Mutating an antibody Fv against a cyanobacterial DUF1822 protein

The target is a DUF1822 domain-containing protein from Cyanophyceae, and the sequence used here may be just one domain of it.

Target sequence: MTVAQSAKPSSSNIAVTLKRLIDLLEEDETDEYGILQPSQSAFKLAMRFVVEAYEAMGDSFPRASASTDEKGGIRLTWSKLEPECEVRLVCPADAEQQAYLYHELGDTYAVEQNVTTSILVQWLEWLNQA

The site centers on the target's strand and loop residues from H103 to Q113, flanked by E82 to C85 and by a C-terminal stretch that includes W123, W126, Q129 and A130. The binder is an antibody Fv, with heavy (HC) and light (LC) chains each numbered sequentially rather than by an antibody scheme.

Starting design: VH: QVQLVQSGAEVKKPGASVKVSCKASGYTLTDNSVHWVRQAPGQGLEYMGWIKPDDGETNYAQKFQGRVTMTRDTSISTVYMEVRRLRSDDTAVYYCATNADFKQVWGQGTLVTVSS VL: DIVMTQSPSSLSASVGDRVTITCRASQNINNFIHWYQHEPGKAPKLLIYAASYLLGGVTSRFSGSGSGTDFTLTISTLQPEDFATYYCLQLNRWPYTFGGGTKVDIK

Predicted starting complex, target first:
């Protein structure tokens, strides 16, 4: 799984998102501040959500920022400035924990505990309307 | 248990100022924005603005720009909302609100009466 | 500013009735709208987030629908505790603005 992602246009939202995820694996496992590289289970789960959401949304799939949390989980974040809103997918480091989806509008928020791809797509389509 | 407790009712004359406090407990004040909403007698709710207590950033609705100041004192987990140059149409119940612990929490409201 | 026009401004209804309250936005706000319940002497209570999301702890008798400019709050079977004033709030554009409210009275 290497060259196929680099063949997509660099400006496409899926290509940017995939690159950001893959870049997390190219970090050292740790640095002087802690964990840099995500767990294998978090990466597989995040990759699955991104690919499945892109398959459902196509060109409407928005680009995410990606980061590793302190335990080796992955956060994928989508946001807009006006209206001020955010969707955040959290893929835990522990394979036995479920992903969850945070969504926020003007500082009011809620969490979808056992998020599925269809729930993620629903909230990304919501975010796209901003 | 997340809670916002506001200061008591105030009676003011036109031209004066009022400063309403909103004390947070059950969460860390700097984690969430605090919003201010008022309701004049016989009227609907009116959104006034917000403060981010971590850095003190504020945003006020146009109607209140120049007359309203929101501040915070993080050492006592409290935000303040001040309205200057009060007019009779500033008579209202003033509420603070925040989003913490997966729910929206409101203060009990502070009645401010402006009368000559 | 975006003007939110609620209708009706007041209504009388009996326990058990289906109640429908509407908000119309002066411009497209997509689904960036909340619904609040407000009893006098109490703080407002958030019922519906983002047009149709029912918050935890809110009875399933409440539902929200709509997108764009036209939005509806529905109470399927009115109960005694539902007699209050209801407000929509748009969060699409600063400043955030409430609708004028709909008072739901007994009878």
């Amino acid at each position: 799984m290497t060259v196929a992602q680099s063949a997509k246009p660099s400006s496409s939202n899926i290509a940017v998102t995939l690159k950001r995820l893959i870049d997390l694996l190219e970090e050292d496992e740790t640095d002087e501040y802690g964990i840099l590289q995500p767990s294998q289970s978090a990466f597989k789960l995040a990759m699955r959500f991104v690919v499945e959401a892109y398959e459902a949304m196509g060109d409407s799939f928005p680009r995410a920022s990606a980061s590793t949390d302190e335990k080796g989980g992955i956060r994928l974040t989508w946001s807009k400035l006006e209206p001020e809103c955010e969707v955040r997918l959290v893929c835990p480091a522990d394979a036995e924990q479920q992903a969850y989806l945070y969504h926020e509008l003007g500082d009011t928020y809620a969490v979808e505990q056992n998020v599925t791809t269809s729930i993620l797509v629903q909230w990304l389509e919501w975010l796209n309307q901003a | 248990q997340v809670q916002l407790v506001q200061s008591g009712a105030e009676v003011k004359k036109p031209g004066a100022s009022v400063k309403v406090s909103c004390k947070a407990s059950g969460y860390t004040l700097t984690d969430n924005s605090v919003h201010w909403v008022r309701q004049a007698p016989g009227q609907g709710l009116e959104y006034m603005g917000w403060i981010k207590p971590d850095d003190g950033e504020t945003n006020y609705a146009q109607k209140f720009q120049g007359r309203v100041t929101m501040t915070r004192d993080t050492s006592i987990s409290t935000v303040y909302m001040e309205v200057r140059r009060l007019r009779s149409d500033d008579t209202a119940v003033y509420y603070c609100a925040t989003n913490a612990d997966f729910k929206q929490v409101w203060g009990q409201g502070t009645l401010v009466t402006v009368s000559s | 500013d975006i003007v939110m026009t609620q209708s009706p401004s007041s209504l009388s209804a009996s326990v058990g009735d289906r109640v429908t309250i509407t908000c119309r936005a002066s411009q497209n706000i997509n689904n960036f709208i909340h619904w609040y319940q407000h009893e006098p002497g109490k703080a407002p209570k958030l019922l519906i987030y983002a047009a149709s999301y029912l918050l935890g702890g809110v009875t399933s008798r409440f539902s929200g629908s709509g997108s764009g400019t036209d939005f509806t709050l529905t109470i399927s079977t009115l109960q005694p505790e539902d007699f209050a004033t209801y407000y929509c709030l748009q969060l699409n554009r600063w400043p955030y603005t409430f609708g004028g409210g709909t008072k739901v009275d007994i009878k």

All structures and effects described here come from computation, not experiment. Each trial mutates the best design so far, called the reference, and is compared with it.

Trial 1 makes LC N92Y in CDR-L3, where the asparagine only grazes target P83. Predicted affinity is lower, and the starting design remains the reference. The variant has no reliable modelled pose, so there are no contacts to explain the loss.

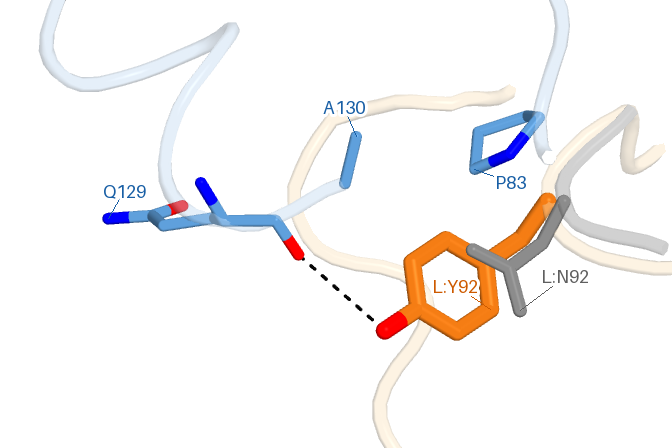
LC N92Y near target P83, Q129 and A130, with the old side chain gray, the new one orange and target residues blue. The close-ups each come from a single predicted structure, whose polar contacts are dashed; the text follows the consensus of the predictions, so the two can differ.

Trial 2 tests LC F32W in CDR-L1. The phenylalanine packs against target P83, L105, W126, Q129 and A130. The mutation is predicted to weaken binding greatly and is dropped. No pose can be assigned with confidence, but a plausible inference is that tryptophan's double ring is too bulky for so enclosed a spot.

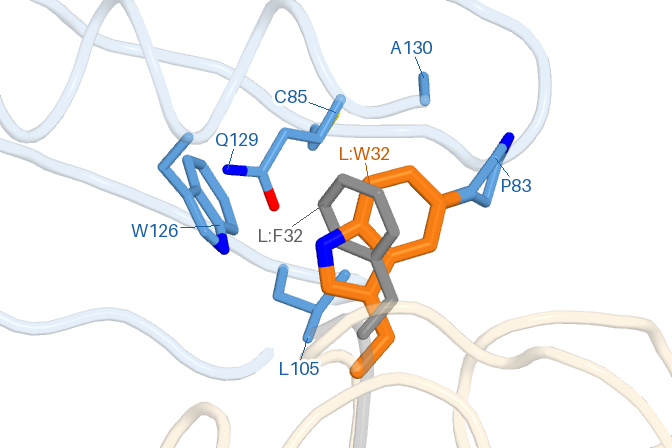
LC F32W among target P83, C85, L105, W126, Q129 and A130.

Trial 3 introduces HC N99L in CDR-H3. This asparagine hydrogen-bonds to the backbone of target D107 and lies against D107, T108 and Y109. The variant underperforms in silico and is set aside. Its pose is uncertain, though leucine, similar in size, has no amide and could not keep that hydrogen bond.

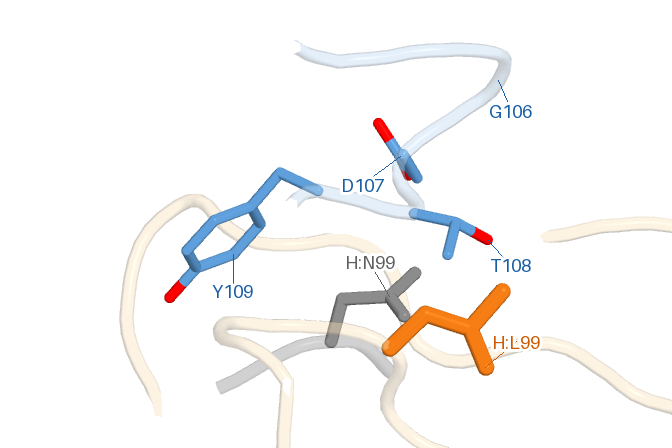
HC N99L beside target G106, D107, T108 and Y109.

Trial 4 combines HC N99K with LC Y53K. HC N99 holds the target's D107 backbone, while LC Y53, in CDR-L2, rests on target H103, A110, E112 and W123 and hydrogen-bonds to E112. Predicted affinity is far lower, so neither is kept. There is no dependable pose, and either mutation could be responsible. Lysine might seem suited to the nearby acids, but it probably replaces neither a compact amide nor a flat ring well.

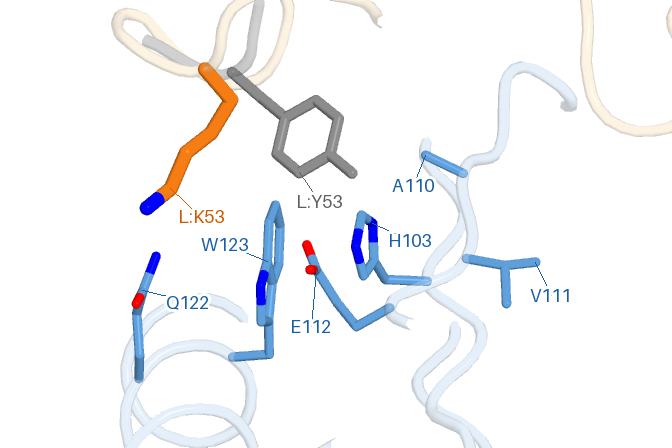
LC Y53K, laid onto the earlier design's pose, with target H103, A110, V111, E112, Q122 and W123.

Trial 5 joins HC S33R with LC S52N/N92Y. HC S33, in CDR-H1, hydrogen-bonds to target D107; LC S52 has no steady target contact, and LC N92 brushes target P83. The combination is predicted to strengthen binding and becomes the reference. HC R33 forms a salt bridge with target E84, packs on D107 and hydrogen-bonds to it through backbone. LC Y92 rests on target P83, LC F32 picks up target C85, and LC N52 still makes no steady contact. A long cation between two acids is an appealing explanation, especially as LC N92Y alone underperformed in silico, but arginine's contribution is not isolated.

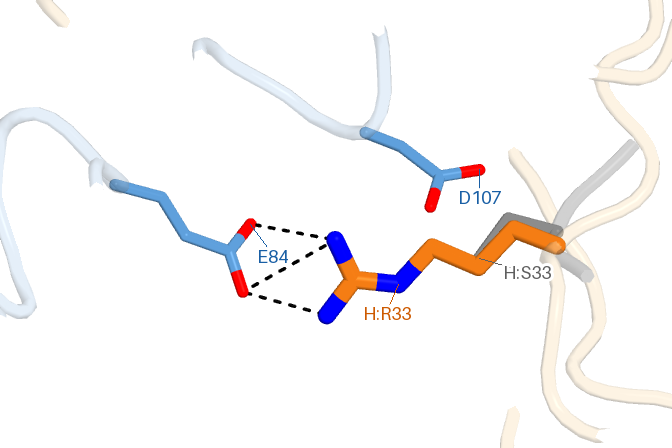
HC S33R with target E84 and D107.

Trial 6 makes LC N31H/Y53F/R93T. LC N31 hydrogen-bonds to target W126, LC Y53 to target E112, and LC R93 forms a salt bridge and a backbone contact with target E82. This variant underperforms badly in silico, leaving the reference unchanged. No trustworthy pose emerges. Losing the tyrosine hydroxyl, losing the arginine charge or fitting in a larger histidine could each contribute.

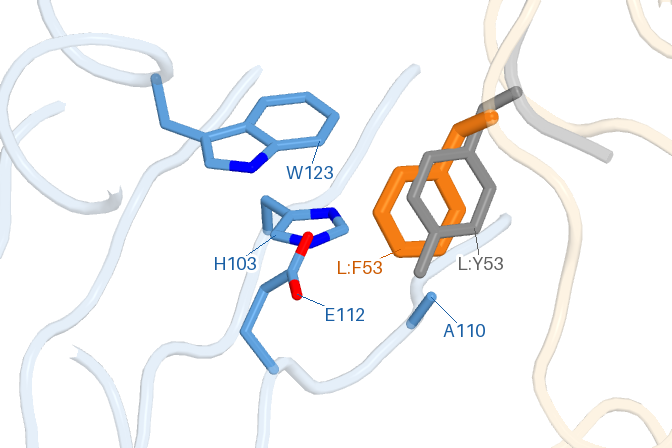
LC Y53F with target H103, A110, E112 and W123.

Trial 7 tries LC F32Y, at a ring now surrounded by target P83, C85, L105, W126 and A130. Predicted affinity is about the same, and phenylalanine stays. Tyrosine keeps most of the packing, trades target C85 for Q129, and hydrogen-bonds to the backbone of W126 and A130. Those bonds may only repay the cost of taking a hydroxyl out of water, which suggests that the shared ring does the work.

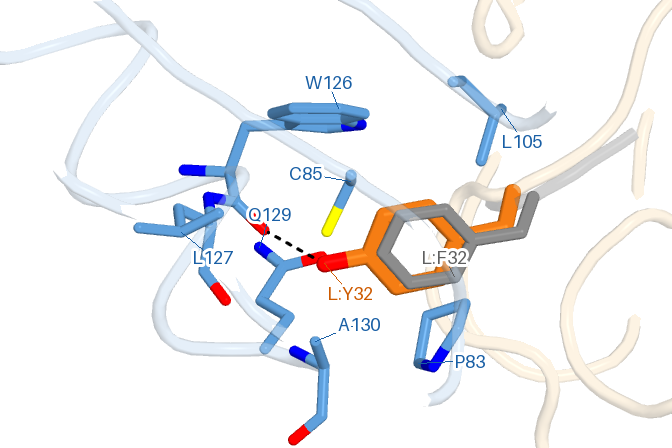
LC F32Y among target P83, C85, L105, W126, L127, Q129 and A130.

Trial 8 combines HC N99S with LC Y49V/R93Y. HC N99 bonds to the target's D107 backbone, and LC R93 pairs with target E82. LC Y49, a framework residue, hydrogen-bonds to target H103 and the backbone of H103 and E104, and packs on H103, L105 and T108. Binding is predicted to weaken sharply, and the set is discarded. The pose is unresolved and the blame cannot be divided, although valine could supply neither the tyrosine's reach nor its hydroxyl.

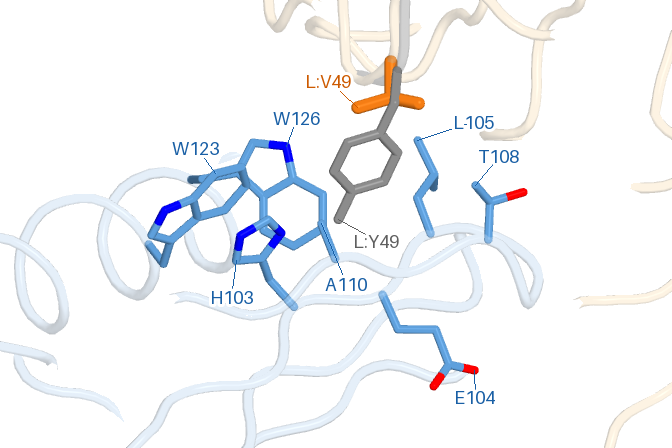
LC Y49V, placed on the earlier design's pose, with target H103, E104, L105, T108, A110, W123 and W126.

Trial 9 tests HC F102Q in CDR-H3, where the phenylalanine lies against target Y109 and V111. The variant outperforms in silico and is the new reference. Glutamine keeps that packing and shows a backbone hydrogen bond to target Y109, as phenylalanine did in the starting design. HC N99 also gains a hydrogen bond to target D107. The position evidently needs no aromatic ring, and a flexible side chain may let the loop settle better.

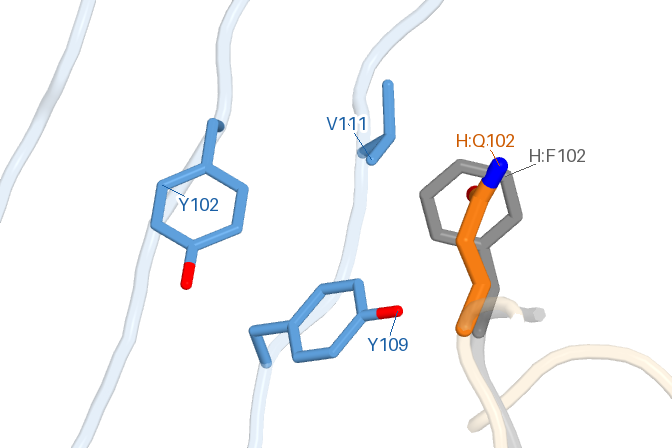
HC F102Q with target Y102, Y109 and V111.

Trial 10 introduces LC N31T in CDR-L1, where the asparagine now hydrogen-bonds to target W126 and Q129. Predicted affinity is higher, and the mutation is carried forward. Threonine bonds to the same partners, and LC R93 regains a hydrogen bond to the target's E82 backbone. The local contacts do not explain the gain; perhaps the shorter, branched side chain holds its position more readily.

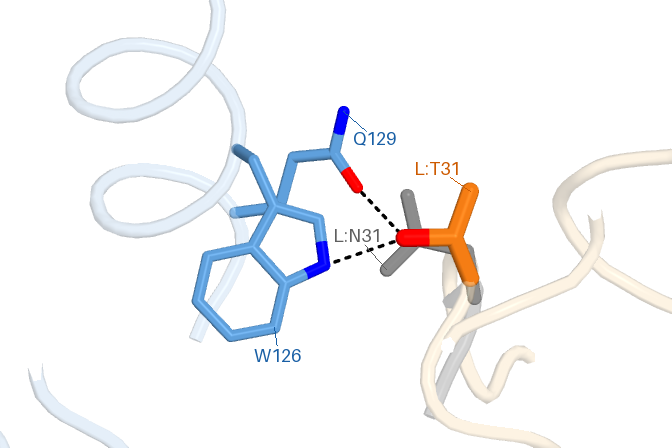
LC N31T with target W126 and Q129.

Trial 11 makes LC F32I, replacing the ring that touches target P83, L105, W126, Q129 and A130. The variant falls far below the reference in predicted affinity and is dropped. Isoleucine reaches target P83, L105 and A130 but not W126 or Q129. LC H34 gains packing on target T108, but LC T31, L91 and R93 lose contacts with target Q129, L105 and E82, respectively. Together with the tryptophan and tyrosine results, this suggests that the spot needs a single flat ring, and that hydrophobicity alone is not enough.

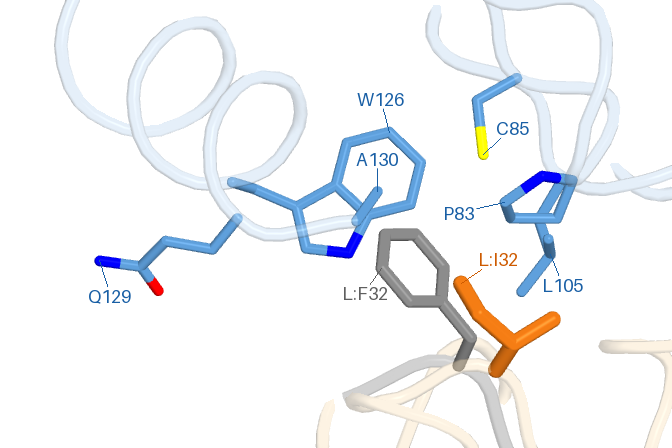
LC F32I among target P83, C85, L105, W126, Q129 and A130.

Trial 12 pairs HC L29F with LC N30S. HC L29, in CDR-H1, has no steady target contact, while LC N30 packs on target Q129 and hydrogen-bonds to its backbone. The pair is predicted to strengthen binding and takes over as the reference. LC S30 hydrogen-bonds to target Q129, and HC F29 stays off the interface. LC H34 gains a hydrogen bond and packing with target T108, and LC F32 gains target C85. Meanwhile LC T31 and F32 lose target Q129, and HC R33 loses its backbone bond to target D107. The smaller serine may let the light chain reseat, or the phenylalanine may act indirectly by shaping its loop; the two cannot be separated.

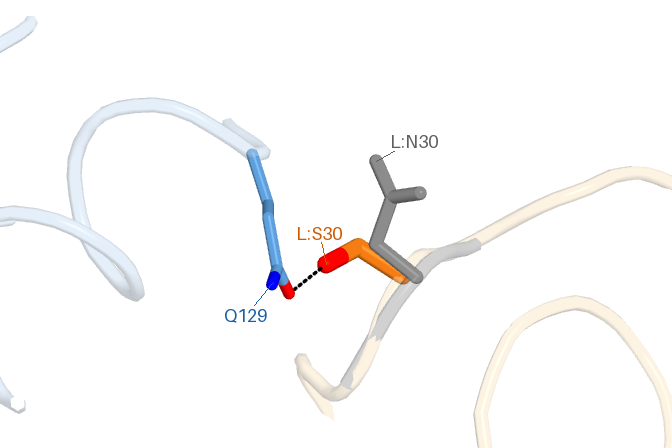
LC N30S with target Q129.

Trial 13 tries LC T31D, where the threonine hydrogen-bonds to target W126. The variant underperforms in silico, so threonine remains. Aspartate merely packs on target W126, and LC Y49 loses its packing on target E104. The missing hydrogen bond is a likely cause, and a negative charge may also be unwelcome on this acidic target.

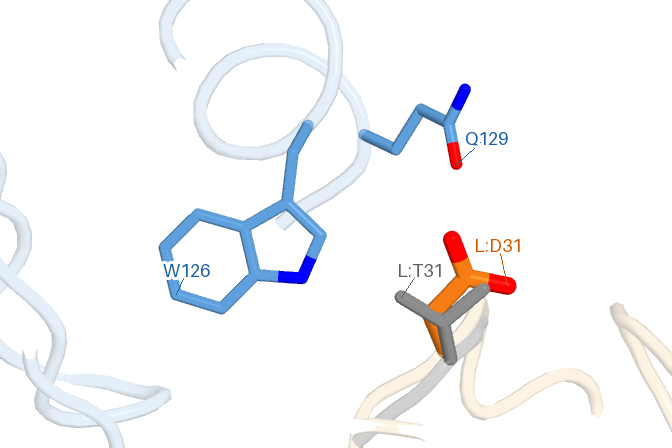
LC T31D with target W126 and Q129.

Trial 14 combines HC R33K with LC Y49F/Y53N. HC R33 forms a salt bridge with target E84, LC Y49 hydrogen-bonds to target H103 and E104 amid broad packing, and LC Y53 covers target H103, A110, E112 and W123 while bonding to E112. Predicted affinity is much lower, and the reference stands. HC K33 forms salt bridges with both target E84 and D107. LC F49, however, makes no hydrogen bonds and packs only on target H103, T108, Y109 and A110, while LC N53 touches only target W123. Neighboring contacts shift too, with LC H34 losing its bond to target T108 and HC N99 gaining one. The lost tyrosine contacts are the likeliest cause, though no mutation is isolated.

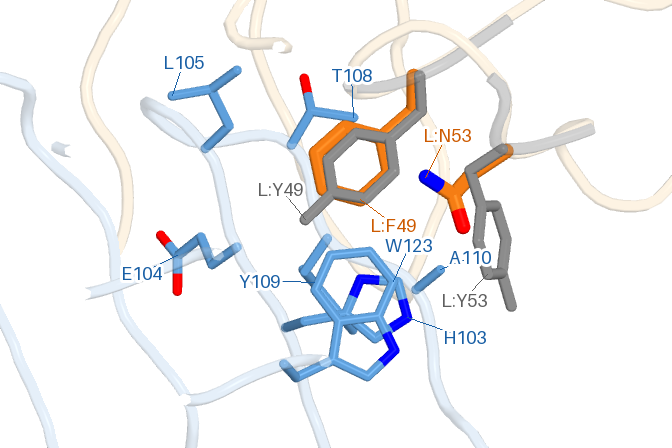
LC Y49F/Y53N with target H103, E104, L105, T108, Y109, A110 and W123.

The best design is the one from trial 12, carrying HC L29F/S33R/F102Q and LC N30S/N31T/S52N/N92Y. Its modelled interface is confident, and its predicted affinity is far higher than that of the starting design.

Final design: VH: QVQLVQSGAEVKKPGASVKVSCKASGYTFTDNRVHWVRQAPGQGLEYMGWIKPDDGETNYAQKFQGRVTMTRDTSISTVYMEVRRLRSDDTAVYYCATNADQKQVWGQGTLVTVSS VL: DIVMTQSPSSLSASVGDRVTITCRASQNISTFIHWYQHEPGKAPKLLIYAANYLLGGVTSRFSGSGSGTDFTLTISTLQPEDFATYYCLQLYRWPYTFGGGTKVDIK

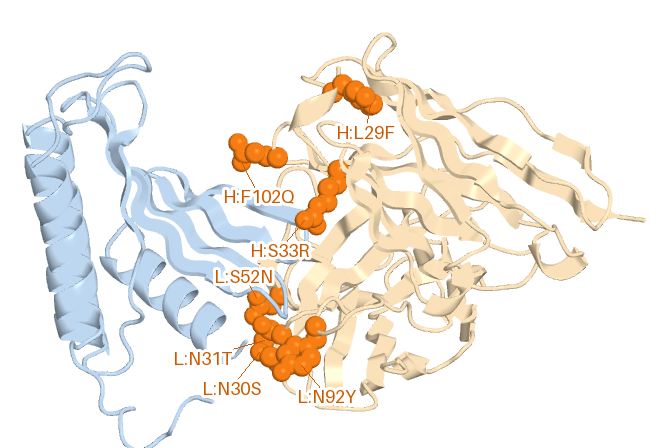
The final complex, with the target pale blue, the binder pale orange and side chains that differ from the start as orange spheres.

The predictions favor a binder with aromatic rings over the target's nonpolar patches and polar groups along its edges. The clearest preference is for phenylalanine or tyrosine at LC 32, against target P83, L105 and W126. Tyrosines at LC 49 and 53 appear to anchor target H103 to E112 through both ring and hydroxyl, although they were only mutated in combinations. Along target D107 to Y109, the favored design uses HC N99 and Q102, supported by hydrogen bonds from the unmutated HC H35, D101 and Q104 and LC H34. Near target W126 and Q129, the predictions favor threonine at LC 31 and, less certainly, serine at LC 30. Arginines at HC 33 and LC 93 suit target E84 and E82, though neither was tested alone. The predictions argue against tryptophan or isoleucine at LC 32, leucine at HC 99 and aspartate at LC 31, and against combinations that give up either anchoring tyrosine.